# Side-chain edits in a minibinder against a VapA/VapB family protein

The starting design is a 63-residue helical minibinder that lays its second and third helices across the strands of a bacterial VapA/VapB family virulence-associated protein. All structures and binding outcomes here are computed, not measured.

Target: MNAPQTIDKQLIAHDFRVAMHGKLEPEKIEEATAALVASEKAYAANGSVASLIFYLKFQVNITDGKTFDGDAGGASSPGGGALFGHVYTDDLDRLYRDTVSFEFQATPVYLSILYFDSHSKLLGHFQSGAVSIVTGIGGGKGKWQ

Starting binder: SEDEIVEEARRRAIRRFGESREAMRFFENAAKNFKELFAGDEEDLRLALEQLLEQMEEEARRQ

The predicted pose of the binder on its target:
């Protein structure tokens, strides 16, 4: 799927609120969703996901930029997938420097990775089409290199 | 071995995408990631690489 032209930020923000209810403080959830909806600067990116039943390994490479590597828990099918999309961030250097954790959301329509600093501030997000072996919500630790 | 599985997949990738440096770089990055996760499980590694190649082909057809 070549989905970057039709990414619905409001849908993604809604799904994030539902997913993080009771897991993040309400004010942090609202700050992150506001940042997600407001972000406009896009960088072409591709990546991969490899999964076992309760463990996923994500990789996202920004074209001519750095590569994110992250490990997550979440329900998934064993296998591999390709990710084609864009990373959105207003401050690429901060994204590269300060990312310590991430949350992923995967539906039959899209797969998103949201990047956070140590204070749970959203630094940026990757948006791509759906990946058949990954559905649901999870998160973990990762960094750009 | 896992290296032989990756090399077989690489030869398939070259046959289909060998003229695209971008596609081959993407394959190599993904294959490295898969080899790390599926260490010791050759069947899962082979399946994951087959799925990767199929998805690369599908993406190429959309363009």

From helix 2, binder F26, F34, L37 and F38 cover much of the target stretch from N46 to L52, while binder E36 forms a salt bridge with target K57. Helix 3 follows target G79 to F84, with binder Q51 and Q55 hydrogen bonding to the backbone. Each mutant is compared with the parent sequence, meaning the best design so far.

## F38V

Binder F38, in helix 2, rests against target A50, S51, L52 and G79. The F38V change seems to hurt predicted binding. The mutant cannot be placed reliably on the target, so there are no contacts to explain why.

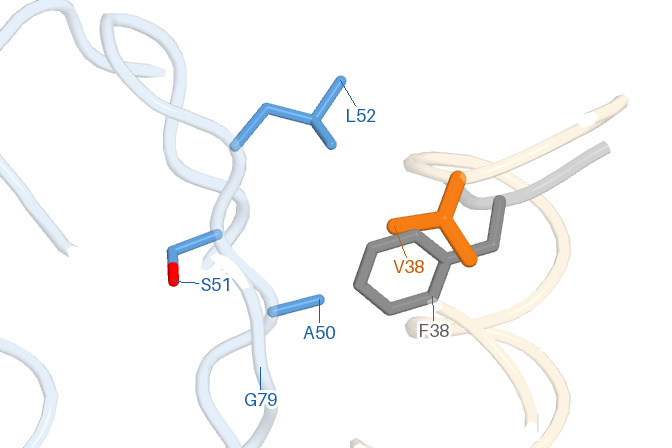
F38V beside target A50, S51, L52 and G79, with the old side chain gray, the new one orange and target residues blue. These views use one predicted model apiece and draw its polar contacts as dashes; the text counts only contacts that most of the models share.

## E59L

Binder E59, in helix 3, leans on target F84. E59L leaves the modelled hold looser than that of the parent sequence. Again the binding geometry is uncertain, and the cause stays open.

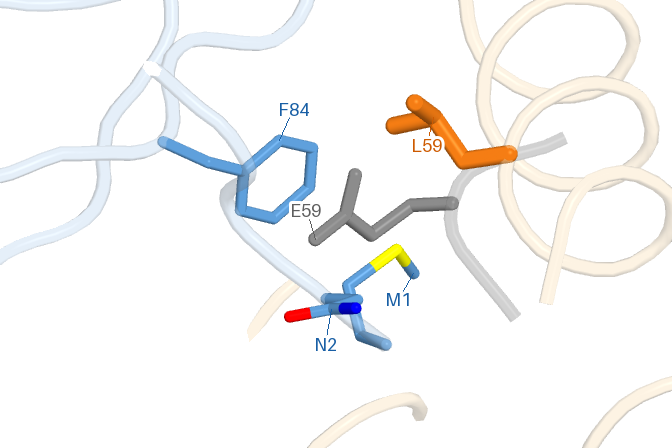
E59L with target M1, N2 and F84.

## L52F

Binder L52, in helix 3, contacts target A82. In the L52F mutant, predicted recognition is far better, and it becomes the parent sequence. The ring reaches target S48 as well as A82, probably filling space above these small residues. Binder N29 also gains hydrogen bonds to target Q59 and N61, as does binder N33 to the target K57 backbone.

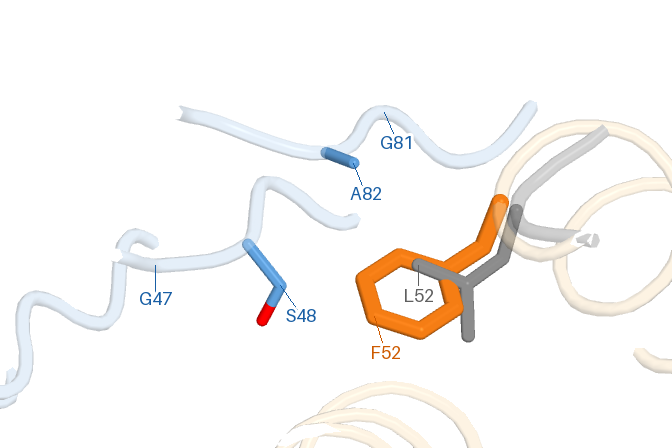
L52F with target G47, S48, G81 and A82.

## E22K

Binder E22, in helix 2, only grazes target M1, N46 and T63. Reversing its charge seems to do little for predicted binding. Lysine also just brushes N46 and T63, suggesting that charge matters little at this edge.

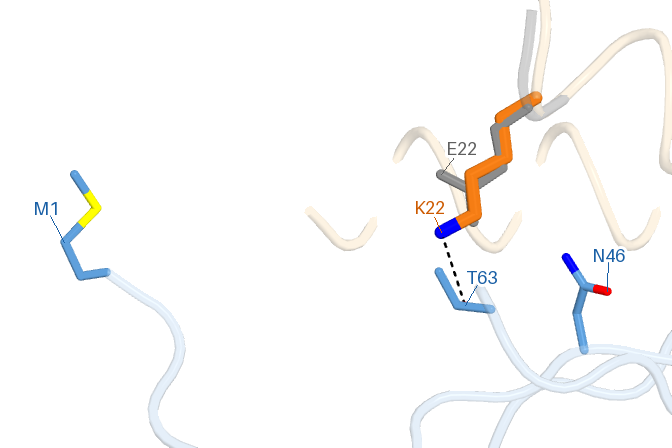
E22K with target M1, N46 and T63.

## L47F

Binder L47, in helix 3, lightly touches target P78 and G79. L47F leaves the computed hold about as it was. The ring settles against G79, apparently too peripheral a contact to matter, and leucine stays.

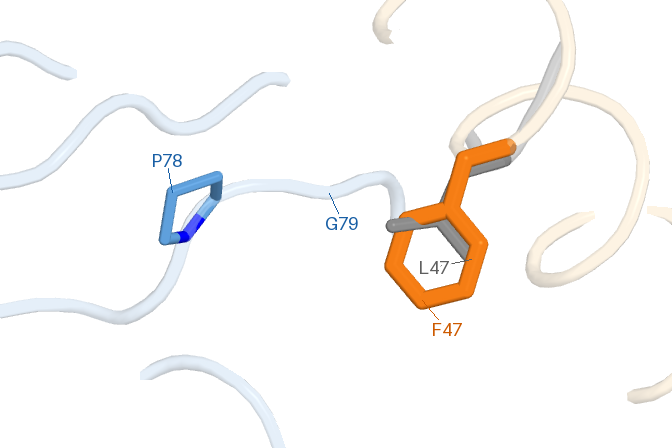
L47F with target P78 and G79.

## F34A

Binder F34, in helix 2, covers target S48, A50 and G80. Predicted recognition is poorer in the F34A mutant. Alanine hardly reaches A50, and new contacts elsewhere do not compensate. This flat patch probably needs the binder to supply the bulk.

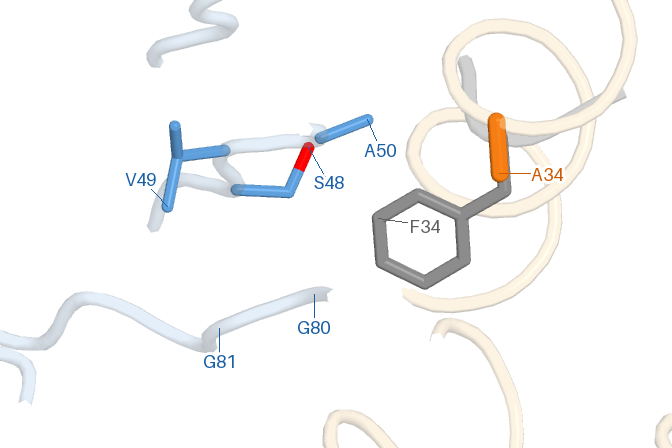
F34A with target S48, V49, A50, G80 and G81.

## Q55L

Binder Q55, in helix 3, lies on target G81 and hydrogen bonds to the A82 backbone. The Q55L change appears to weaken modelled binding. Leucine touches both residues but cannot form that bond, which may leave a backbone polar group covered and unpaired.

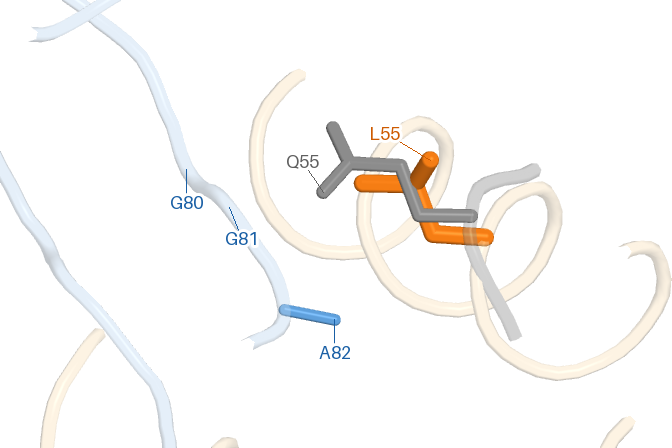
Q55L with target G80, G81 and A82.

## Q51S

Binder Q51, in helix 3, hydrogen bonds to the target G80 backbone. Q51S leaves the expected grip essentially unchanged. Serine scarcely reaches G80, so the bond looks dispensable, though new helix 2 contacts with target K57 and Q59 may offset its loss.

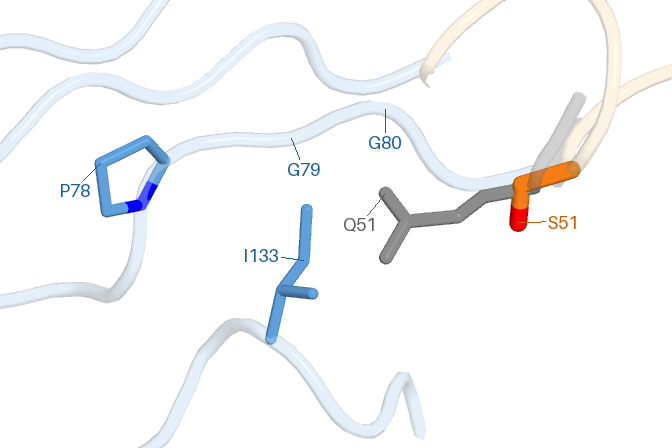
Q51S with target P78, G79, G80 and I133.

## F38D

Binder F38 still sits against target A50, S51, L52 and G79. In the F38D mutant, predicted recognition is intact. Aspartate finds no lasting partner, but binder D44 now meets target L52 and binder L47 meets target G79, perhaps standing in for the ring. The parent sequence keeps F38.

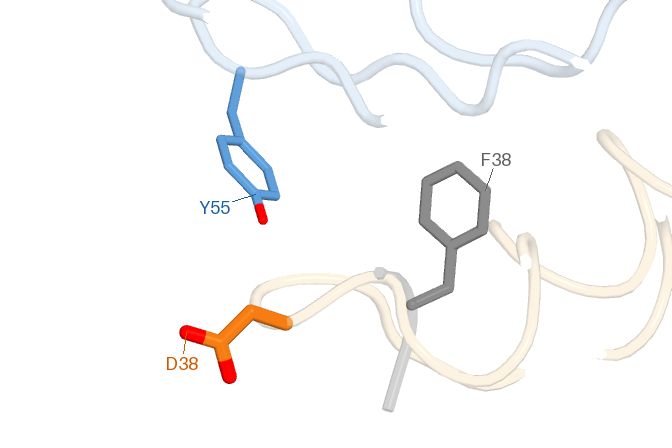
F38D with target Y55, the old binder superimposed on the new pose.

## Q51F

This edit replaces binder Q51, partner of the target G80 backbone, with a ring. The change seems to harm predicted binding. Phenylalanine only skims target G80, G81 and S132, and binder F52 loses contact with target S48. Since serine is tolerated, poorly fitting bulk is a likelier cause than the missing bond.

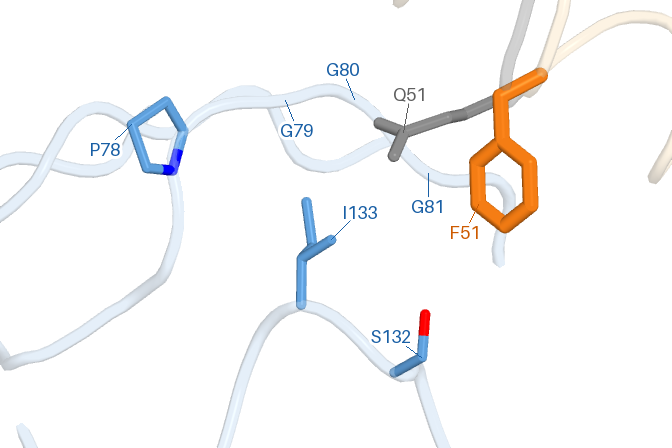
Q51F with target P78, G79, G80, G81, S132 and I133.

## Q63F

Q63, the binder's C-terminal residue, has only glancing contact with target N2. Q63F loosens the computed hold. The ring merely brushes target M1, and binder N29 loses its bond to target N61. Tolerated edits lose that bond too, so the contacts do not explain this result.

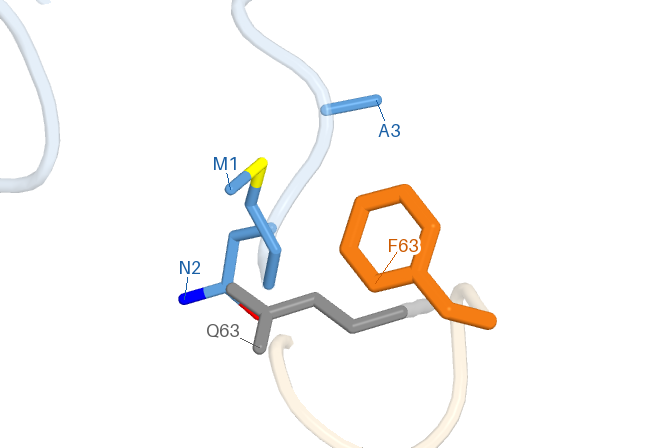
Q63F with target M1, N2 and A3.

## A30L

Binder A30, in helix 2, sits just within reach of target S48 and Q59. Modelled recognition is poorer in the A30L mutant. Leucine presses on target S48 and A82, while binder F34 and F52 both come off S48. It probably crowds space that those rings use better.

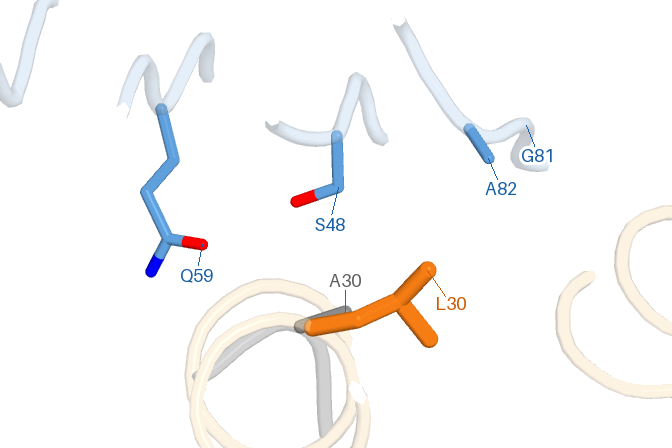
A30L with target S48, Q59, G81 and A82.

## L37V

Binder L37, in helix 2, contacts target A50, S51, L52, Y55 and K57. The L37V change seems to help predicted binding, and it joins L52F in the parent sequence. Valine keeps these partners except S51, and binder Q55 gains a hydrogen bond to the target G80 backbone. The shorter side chain may let the helices seat more comfortably.

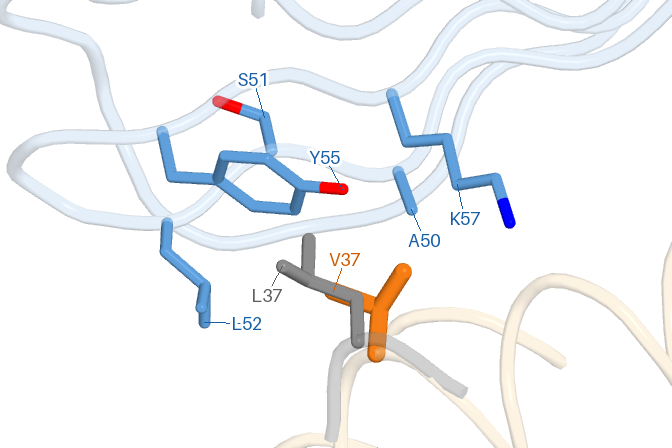
L37V with target A50, S51, L52, Y55 and K57.

## E59D

Binder E59 rests on target F84. Shortening it to aspartate leaves the predicted hold much as it was. The F84 contact survives, so exact length seems unimportant when the acidic group is kept.

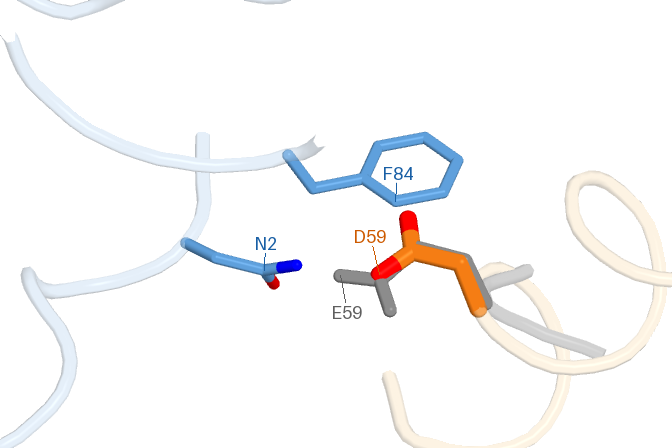
E59D with target N2 and F84.

## Q55S

Binder Q55 now bonds to the backbone of target G80 and A82 and lies against G81 and A82. In the Q55S mutant, computed recognition is about the same. Serine keeps only the packing against A82. Taken with Q55L, this suggests that staying polar matters more here than the particular bonds.

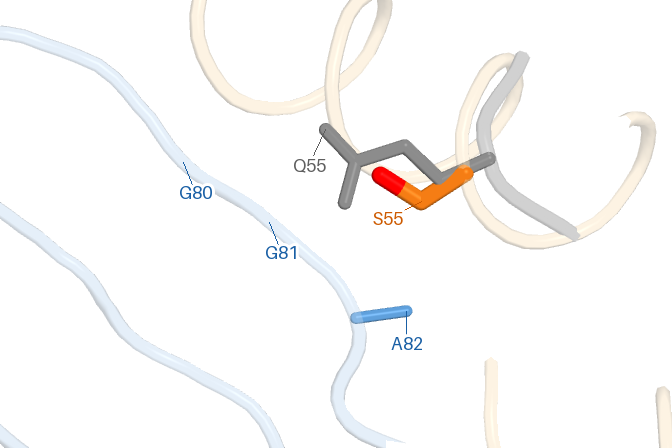
Q55S with target G80, G81 and A82.

## F38Q

Glutamine replaces the binder F38 ring at target A50, S51, L52 and G79. The edit seems to make no real difference to predicted binding. Glutamine hydrogen bonds to the backbone of S51 and G79, plausibly an even trade for the lost packing. The earlier F38V mutant lacked L52F, which may have left it less forgiving.

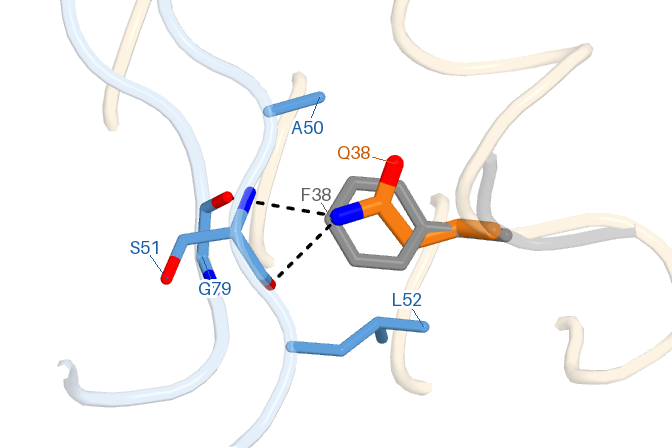
F38Q with target A50, S51, L52 and G79.

## N33M

Binder N33, in helix 2, hydrogen bonds to target S48 and touches K57. N33M tightens the modelled hold and is carried forward. Methionine stretches over target S48, V49, A50, K57 and Q59. This broader packing apparently outweighs losing both the S48 bond and the salt bridge from binder E36 to target K57.

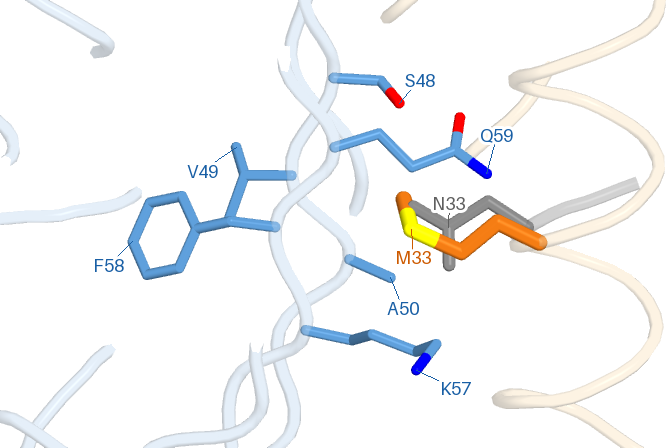
N33M with target S48, V49, A50, K57, F58 and Q59.

## F26N

Binder F26, in helix 2, lies against target N46, G47 and F84. Predicted recognition is better in the F26N mutant, which becomes the parent sequence. Asparagine still touches N46 and G47 and adds hydrogen bonds to the G47 backbone and target N61. Binder E22 also engages target N46 and T63. This polar end of the site seems to suit an amide better than a ring.

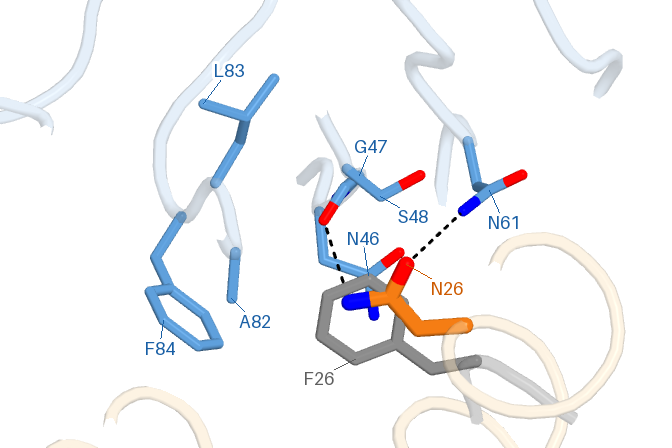
F26N with target N46, G47, S48, N61, A82, L83 and F84.

## F52M

Binder F52 spans target S48 and A82. The F52M change seems neutral for predicted binding, so phenylalanine stays. Methionine reaches both residues, plus target G81. Because the original leucine did not pack against S48, reach probably counts for more than aromaticity.

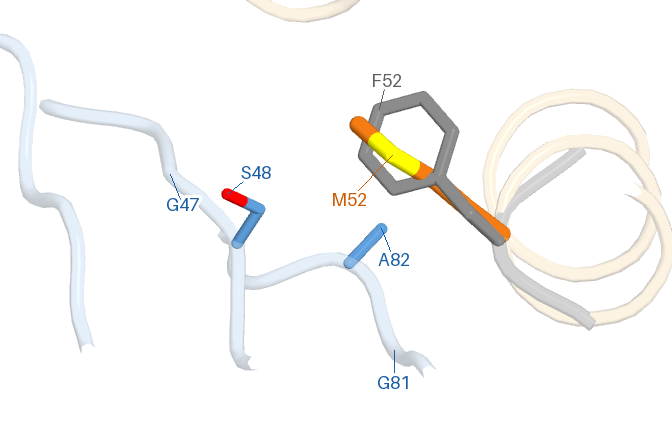
F52M with target G47, S48, G81 and A82.

## F26N+N33M+L37V+L52F

The best design overall combines these edits. It is predicted to bind far better than the start, and its interface is modelled with confidence.

Final binder: SEDEIVEEARRRAIRRFGESREAMRNFENAAKMFKEVFAGDEEDLRLALEQFLEQMEEEARRQ

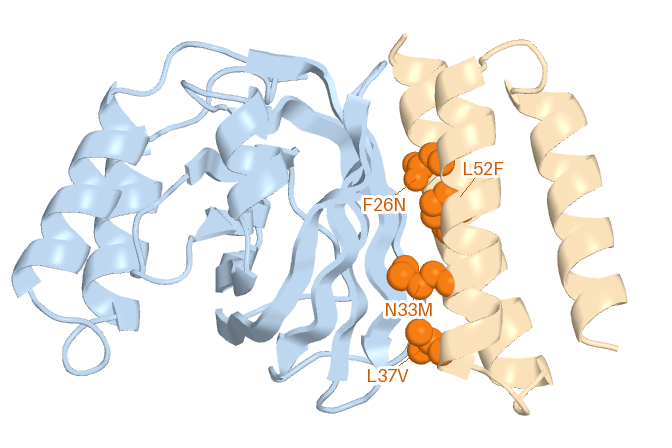
The final complex, with the target pale blue, the binder pale orange and side chains that differ from the start as orange spheres.

## What this target wants from a binder

The predictions favor large hydrophobic side chains over the target's small S48, A50, G80 and A82: methionine at binder position 33, phenylalanine at 34, and phenylalanine or methionine at 52. Their neighbors do better compact, with alanine at 30 and valine at 37. Toward target N46 and N61, the models prefer hydrogen bonding, supplied by binder N26 alongside R25 and N29.

Binder positions 51 and 55, which face target backbone, are best kept polar, and 59 accepts either acidic residue. Position 38 tolerates aspartate or glutamine in designs carrying F52, although valine fares poorly in the starting design. The predictions argue against stripping the ring from 34, crowding 30, or adding hydrophobic residues indiscriminately, since those tried at 51, 55, 59 and 63 all weaken modelled binding.